# Binding a nuclear transport factor 2 family protein with a minibinder

A surface that mixes nonpolar side chains with charges of both signs poses a chemical problem: burying the former pays, but stripping water from the latter is costly. The site on this target, a nuclear transport factor 2 family protein from Hyphomicrobiales, was such a surface.

Target sequence: MAKSTETITDANRTLMQQIFAGLAQGDGALLFESMTDDVRWRIIGTTNWSKTYEGKQAILRDMIGEVRAILAERIRLVPQRFIADGELVAVEARGDSVTKAGVPYRNEYCMVFRIVGDQIAEVTEYNDTQLIVTVFEDRATLKAGQ

Starting minibinder, 69 residues: MELSKELKEEIERLIKETIKELNTFDFADIYFDVGYKLLKSGAISTPEETDAALKYIKKVLGKMGINPG

Here is the predicted structure of the unmutated complex.
Amino acid sequence: MAKSTETITDANRTLMQQIFAGLAQGDGALLFESMTDDVRWRIIGTTNWSKTYEGKQAILRDMIGEVRAILAERIRLVPQRFIADGELVAVEARGDSVTKAGVPYRNEYCMVFRIVGDQIAEVTEYNDTQLIVTVFEDRATLKAGQ
Amino acid sequence: MELSKELKEEIERLIKETIKELNTFDFADIYFDVGYKLLKSGAISTPEETDAALKYIKKVLGKMGINPG
């Protein structure tokens, strides 16, 4: 018997709540382990980070690993609200981290997760792109202005 | 998939190195740092290799009493 939309909605909300319980402490392991191999993670905007990362290896190599190289400690993503409807869960969250240079990085997010059979297949990350540019790209922008 | 003996030994070495370098016993710090180093060096490259390596990292960390969250 196929599950109802309401049952699927509740399961997906619970999964994301469990994932963000870890992320609130800076532990992204459950998030990463919950992704499909061919997951797509899109960061909106036109920054140097604003692209679609295709696959878990690209996310680990090009997103997670590169962010960890810049930040002094893991990003804690503290959830503010979960909005679930069927396959989709939108999570409003606030980030809390600091770069190795001592610059605070406290972005605000709305992350839309598409979940298929208890695995994350897609993520669209909405965030404050101006903050990304200010914290991560300022030197490159100054050089390009020369 | 089964990892080669050589890769298992490299993973164990990287775990010890990462603990020392980052002065950490935190699961997420070690798990992601070692996974990243393996990908960056080309020691793993396919999704199957990556999954197997990450599971092995988790297994080794578990034996050391280092667990998620």
């Amino acid at each position: 018997m196929a599950k109802s939309t309401e049952t699927i909605t509740d399961a997906n909300r619970t999964l994301m709540q469990q994932i963000f319980a870890g992320l609130a402490q800076g532990d992204g392991a459950l998030l990463f382990e919950s992704m499909t191999d061919d997951v797509r993670w899109r960061i909106i905007g036109t920054t140097n980070w604003s692209k679609t990362y295709e696959g878990k290896q690209a996310i680990l190599r090009d997103m997670i690993g590169e962010v960890r190289a810049i930040l002094a400690e893991r990003i804690r993503l503290v959830p503010q609200r979960f909005i679930a409807d069927g396959e989709l869960v939108a999570v409003e969250a606030r980030g809390d981290s600091v770069t190795k240079a001592g610059v605070p990085y406290r972005n605000e997010y709305c992350m839309v997760f598409r979940i298929v059979g208890d695995q994350i297949a897609e993520v669209t990350e909405y965030n404050d792109t101006q903050l990304i540019v200010t914290v991560f790209e300022d030197r490159a922008t100054l050089k390009a202005g020369q | 998939m089964e990892l080669s003996k050589e890769l298992k030994e490299e993973i164990e070495r990287l775990i010890k190195e990462t603990i020392k370098e980052l002065n950490t016993f935190d699961f997420a710090d070690i798990y992601f740092d070692v996974g990243y180093k393996l990908l960056k060096s080309g020691a793993i490259s396919t999704p199957e290799e990556t999954d197997a390596a990450l599971k092995y990292i988790k297994k080794v960390l578990g034996k050391m009493g280092i667990n998620p969250g």

Nothing here was measured; all structures and outcomes were computed. Each variant was made from, and compared with, the best design so far, called the incumbent.

## Binder helix 3 and the preceding loop

The binder with Ser45→Thr + Asp51→Asn was predicted to bind more avidly than the starting design, and became the incumbent. Loop residue 45 kept its backbone hydrogen bond to target Gln57. In helix 3, Asp51 had lacked a steady partner, whereas Asn51 hydrogen-bonded to target Asp37. A neutral amide plausibly suited that acidic neighbor better, although neither swap was tested alone.

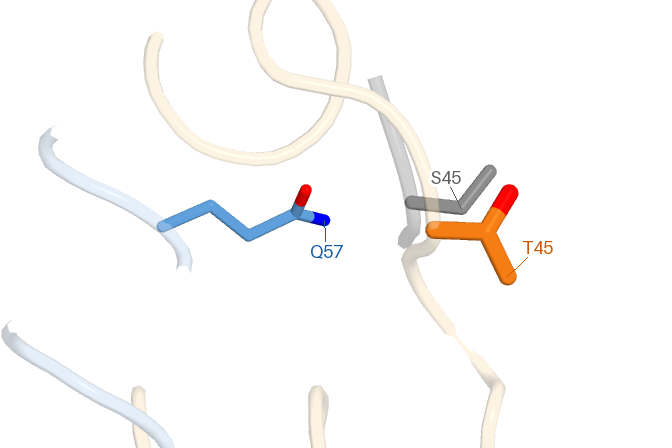
Ser45→Thr beside target Gln57, with the old side chain gray, the new one orange and the target blue. The close-ups each come from a single predicted structure, whose polar contacts are dashed; only those that persist from model to model count as bonds in the text.

## Binder helix 2 and its neighbors

With Phe27→Glu + Asp29→Glu in place, predicted binding fell. Phe27 had rested against target Ala29; Glu27 instead put negative charge near target Asp27. Residue 29 moved its salt bridge from target Arg74 to Arg68 and lost its backbone hydrogen bond to the latter. Charge repulsion, the longer acid at 29, or both could have been responsible.

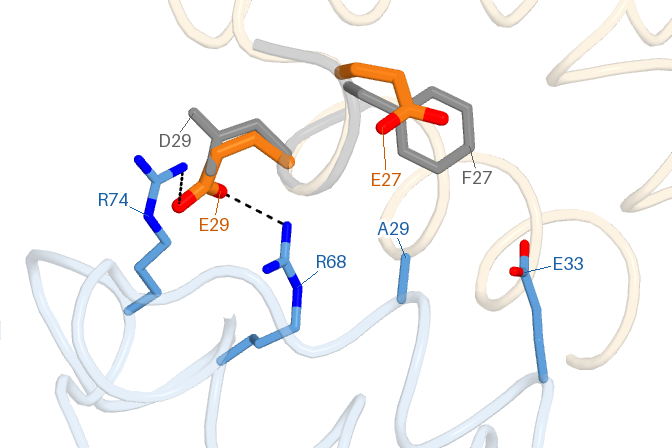
Phe27→Glu + Asp29→Glu with target Ala29, Glu33, Arg68 and Arg74.

Given Tyr31→Arg + Phe32→Leu, the variant was expected to fall short of the incumbent. Arg31 formed a salt bridge with target Glu33, which Tyr31 had only grazed, but binder Lys58 lost its own bridge there. Binder Phe32 had spread across target Gly28, Ala29, Phe32, Leu60, Ile64 and Arg68; leucine no longer reached Gly28, Ala29 or Ile64. The pair apparently exchanged salt bridges while surrendering nonpolar coverage.

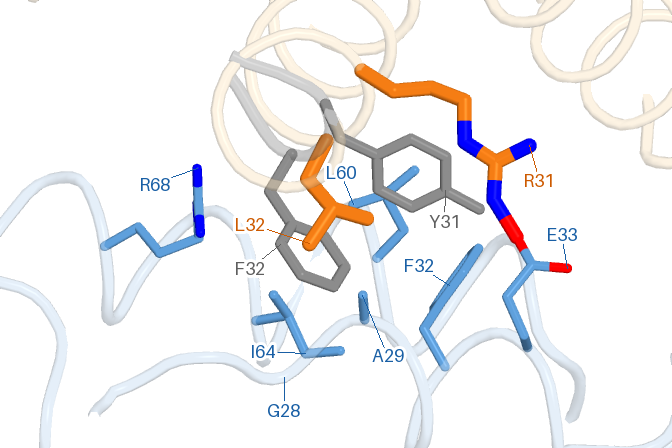
Tyr31→Arg + Phe32→Leu with target Gly28, Ala29, Phe32, Glu33, Leu60, Ile64 and Arg68.

Phe32→His, placed in the incumbent, seemed unfavorable to modelled binding. Histidine hydrogen-bonded to the backbone of target Gly28 but let go of target Ala29, Leu60 and Ile64, while binder Leu54 parted from target Phe32. This single swap suggested that a smaller, polar ring could not replace phenylalanine on a greasy patch.

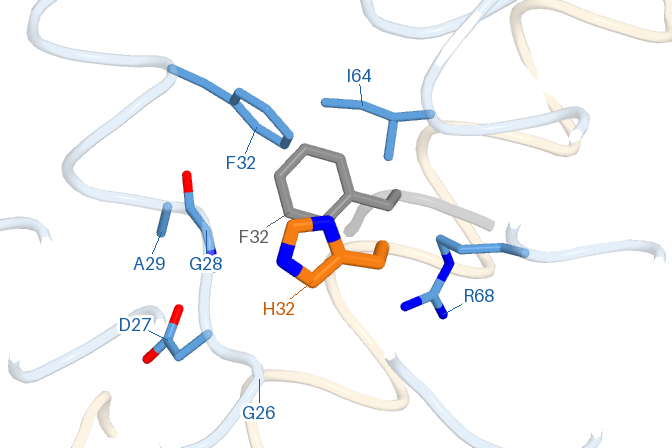
Phe32→His amid target Gly28, Ala29, Phe32, Ile64 and Arg68.

With Leu39→Gln, the binder was predicted to rank far below the incumbent. Leucine had nestled against target Gln57, Leu60 and Arg61. Glutamine still touched Leu60 and hydrogen-bonded to the backbones of Gln57 and Arg61, but those bonds probably failed to repay the cost of dehydrating an amide. Binder Glu48 also came near the like-charged target Asp37.

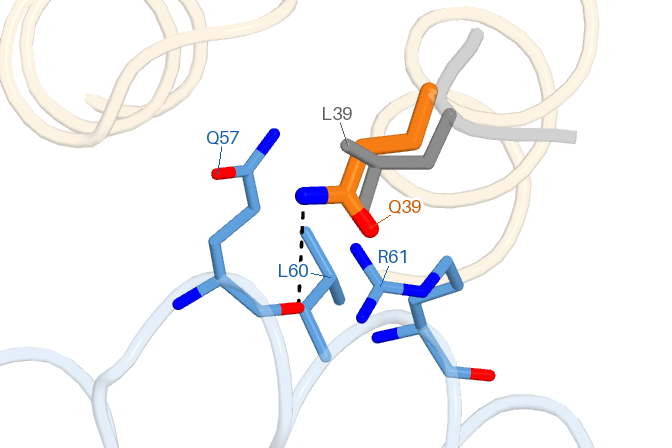
Leu39→Gln with target Gln57, Leu60 and Arg61.

The computed effect of Ala28→Gly on binding was essentially null, so the incumbent stayed. Alanine had leaned on target Asp27, whereas glycine made no lasting contact. The methyl group apparently contributed little.

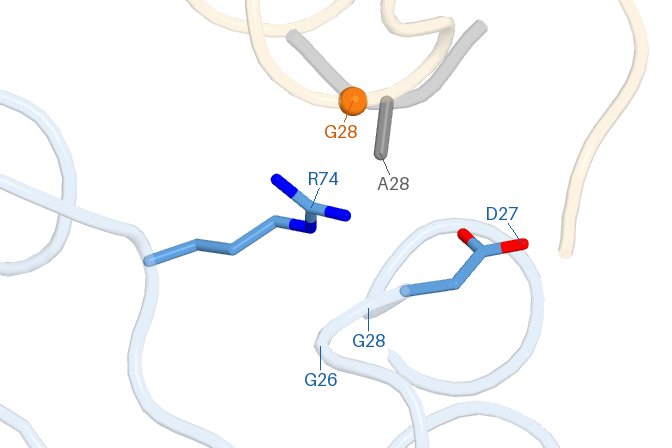
Ala28→Gly near target Gly26, Asp27, Gly28 and Arg74.

## The charged rim

The binder with Asp29→Glu + Lys58→Tyr was predicted to bind far less avidly than the incumbent. Glu29 paired with target Arg68 and Arg74 but lost the backbone hydrogen bond to Arg68. In helix 3, Tyr58 lay against target Glu33 without the salt bridge that lysine had supplied. Either loss might have mattered, and a new bridge from binder Asp33 to target Arg68 did not compensate.

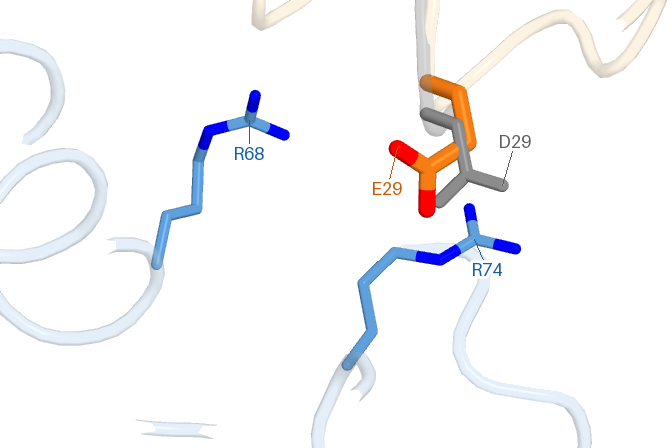
Asp29→Glu with target Arg68 and Arg74.

With Lys58→Arg in place, predicted binding rose, and this variant became the incumbent. Arginine retained the salt bridge to target Glu33, although packing there diminished and binder Phe27 eased away from target Ala29. A guanidinium group can meet a carboxylate with better hydrogen-bond geometry, but the contacts alone did not explain the gain.

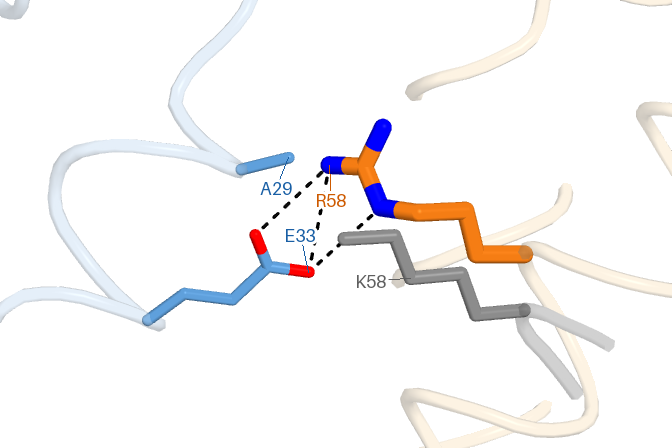
Lys58→Arg with target Ala29 and Glu33.

Given Ala28→Gly + Pro68→Trp, the variant was expected to fall far short of the incumbent. Residue 28 lost its packing against target Asp27 and Arg74. In the binder's tail, proline had brushed target Asp27, whereas tryptophan settled on target Leu30. Since the glycine swap had been harmless in the previous incumbent, suspicion fell on exchanging a rigid proline for a bulky ring, or on the combination.

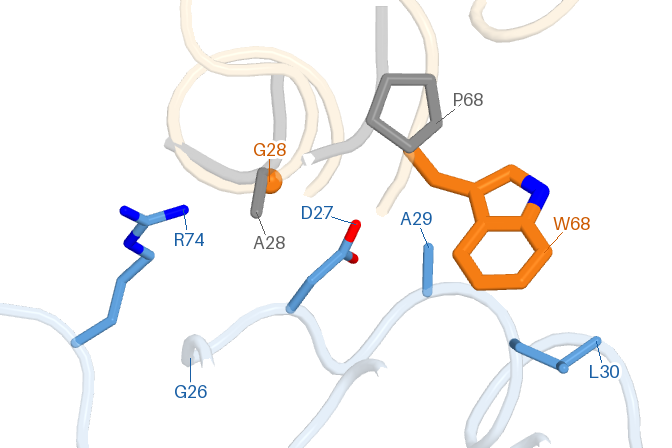
Ala28→Gly + Pro68→Trp near target Gly26, Asp27, Ala29, Leu30 and Arg74.

## Around target Gln57 and Asp37

Ala28→Asn + Leu39→Asp seemed strongly unfavorable to modelled binding. Asn28 kept alanine's contacts and added a hydrogen bond to the backbone of target Gly28. Asp39 traded leucine's packing for a hydrogen bond to target Gln57 and a salt bridge with target Arg61, while binder Asp29 lost its bridge to target Arg74. The result echoed Leu39→Gln, suggesting a need for hydrocarbon at 39, though Asn28 could have contributed.

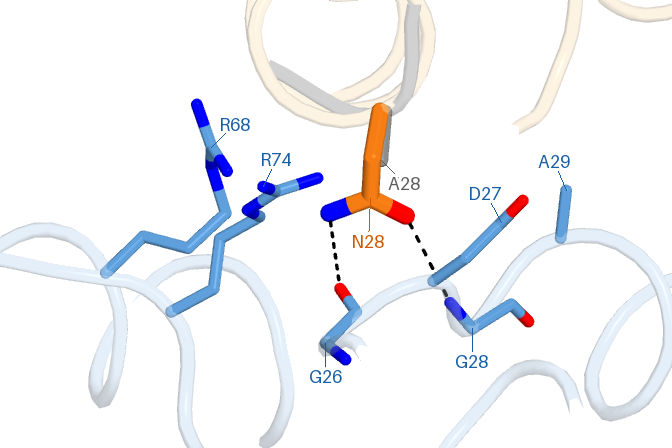
Ala28→Asn near target Asp27, Gly28, Arg68 and Arg74.

With Thr45→Ser + Asn51→Asp, the binder was predicted to rank far below the incumbent. This return to the starting residues preserved the backbone hydrogen bond from 45 to target Gln57. Asn51 had hydrogen-bonded to target Asp37 and Lys56; aspartate formed a salt bridge with Lys56 but sat close to Asp37. Repulsion between the acids probably outweighed that bridge, although a role for threonine remained possible.

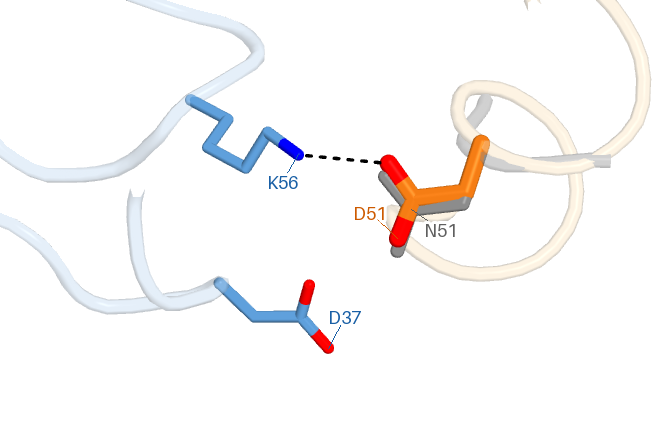
Asn51→Asp with target Asp37 and Lys56.

## Binder helix 2 and the preceding loop

The computed effect of Phe27→Tyr + Gly35→Ala was strongly unfavorable. Glancing contacts became closer packing, Tyr27 against target Ala29 and Ala35 against target Leu60, so the contacts offered no clear explanation. Crowding by the added methyl or burial of the hydroxyl was conceivable.

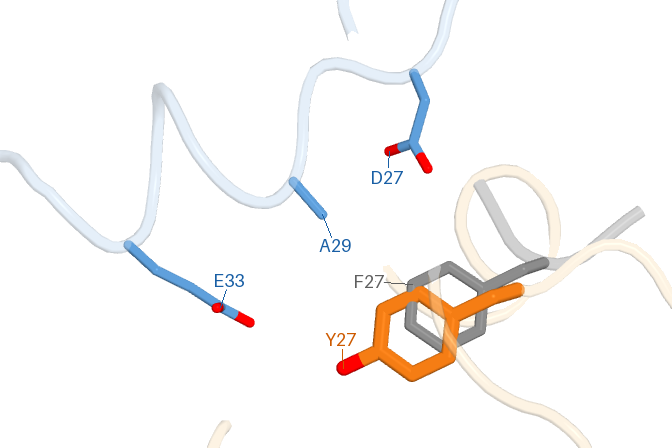
Phe27→Tyr near target Asp27, Ala29 and Glu33.

The binder with Phe25→Leu was predicted to bind about as avidly as the incumbent, which was retained. Neither side chain engaged the target consistently from this loop position, which probably explained the indifference.

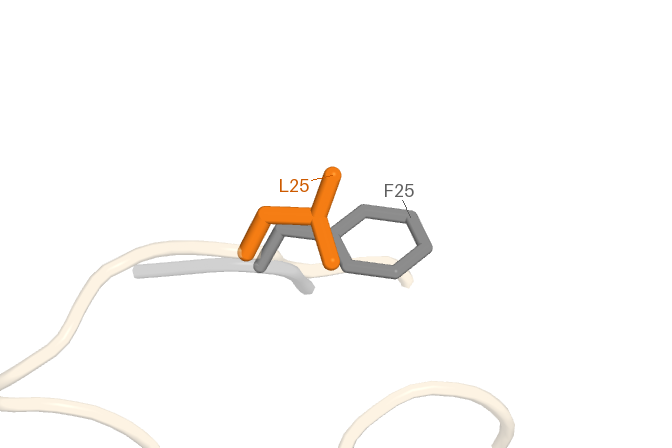
Phe25→Leu, with no target residue close enough to draw.

With Asp26→Lys + Asn51→Arg in place, predicted binding stayed roughly level, and neither swap was kept. Loop residue 26 lost its salt bridge to target Arg74, while Arg51 replaced asparagine's hydrogen bonds with a bridge to target Asp37. Binder Phe27 and Phe32 also gained packing on target Ala29 and Leu60, respectively. Gains and losses may have cancelled, or each may have been small.

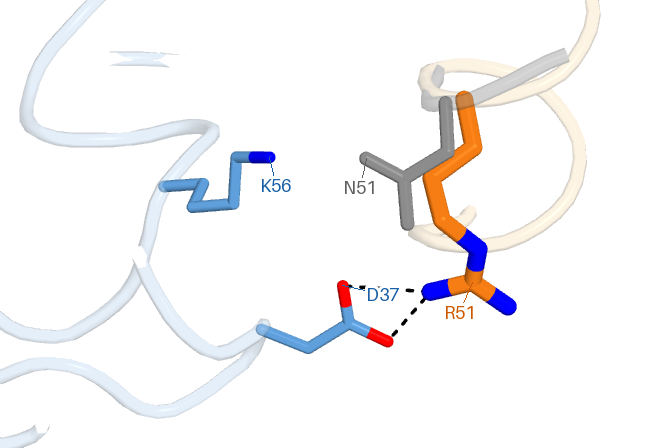
Asn51→Arg with target Asp37 and Lys56.

Given Phe32→Ser + Leu39→Phe, the variant was expected to trail the incumbent by a wide margin. It could not be placed reliably on the target, so its contacts were unknown. Serine presumably could not cover target Gly28, Ala29, Phe32 and Ile64 as the ring had, and phenylalanine may have fitted poorly into leucine's space beside target Leu60.

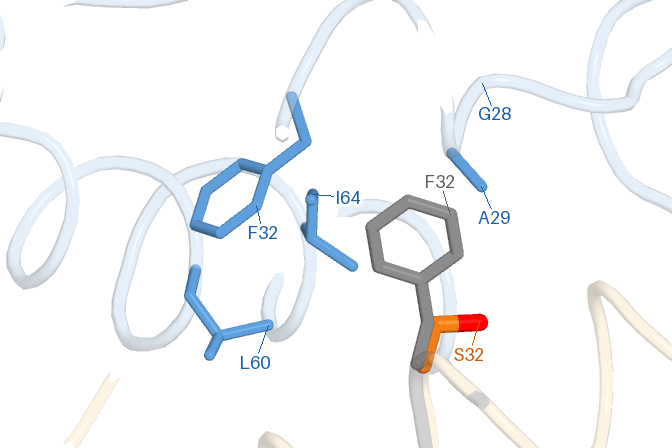
Phe32→Ser, laid onto the earlier design's pose, with target Gly28, Ala29, Phe32, Leu60 and Ile64.

## Binder helix 3 and the tail

Ile57→Val + Gly69→Asn seemed favorable to modelled binding, and this variant became the incumbent. Neither residue at 57 held a steady contact with the target. Gly69 had only skimmed target Gln25 and Asp27, whereas Asn69 lay against Gln25 and made a backbone hydrogen bond to Asp27. A better-seated tail was a plausible cause, though valine might have acted through the binder's own fold.

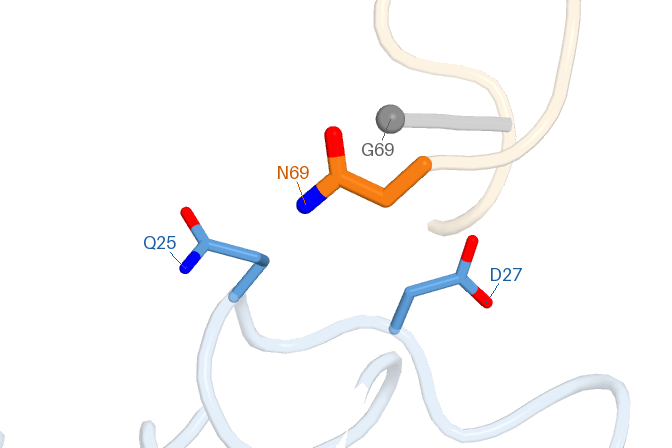
Gly69→Asn with target Gln25 and Asp27.

## The whole interface

That last variant was the best overall and was predicted to bind far better than the starting design. It carried Ser45→Thr + Asp51→Asn + Ile57→Val + Lys58→Arg + Gly69→Asn.

Final sequence: MELSKELKEEIERLIKETIKELNTFDFADIYFDVGYKLLKSGAITTPEETNAALKYVRKVLGKMGINPN

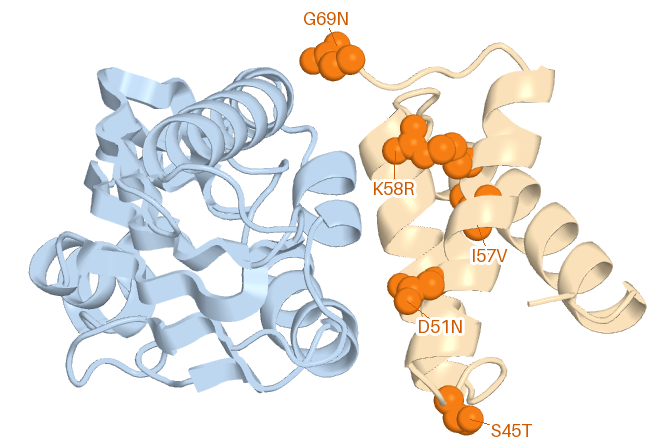
The final complex, with the target pale blue, the binder pale orange and side chains that differ from the start as orange spheres.

The predictions favored preserving a nonpolar center: binder Phe32 over target Gly28, Ala29, Phe32 and Ile64, and binder Leu39 against target Gln57, Leu60 and Arg61. Around it they favored arginine at binder position 58 facing target Glu33, neutral Asn51 between target Asp37 and Lys56 (introduced with Thr45), and Asn69 beside target Gln25 and Asp27 (introduced with Val57). Binder Asp29, facing target Arg74, seemed worth keeping, although glutamate there was only tried alongside other swaps.

The predictions argued against smaller or polar residues at binder position 32, polar ones at 39, and probably acids close to target Asp27 or Asp37. New hydrogen bonds and salt bridges did not rescue any variant that gave up the central nonpolar packing.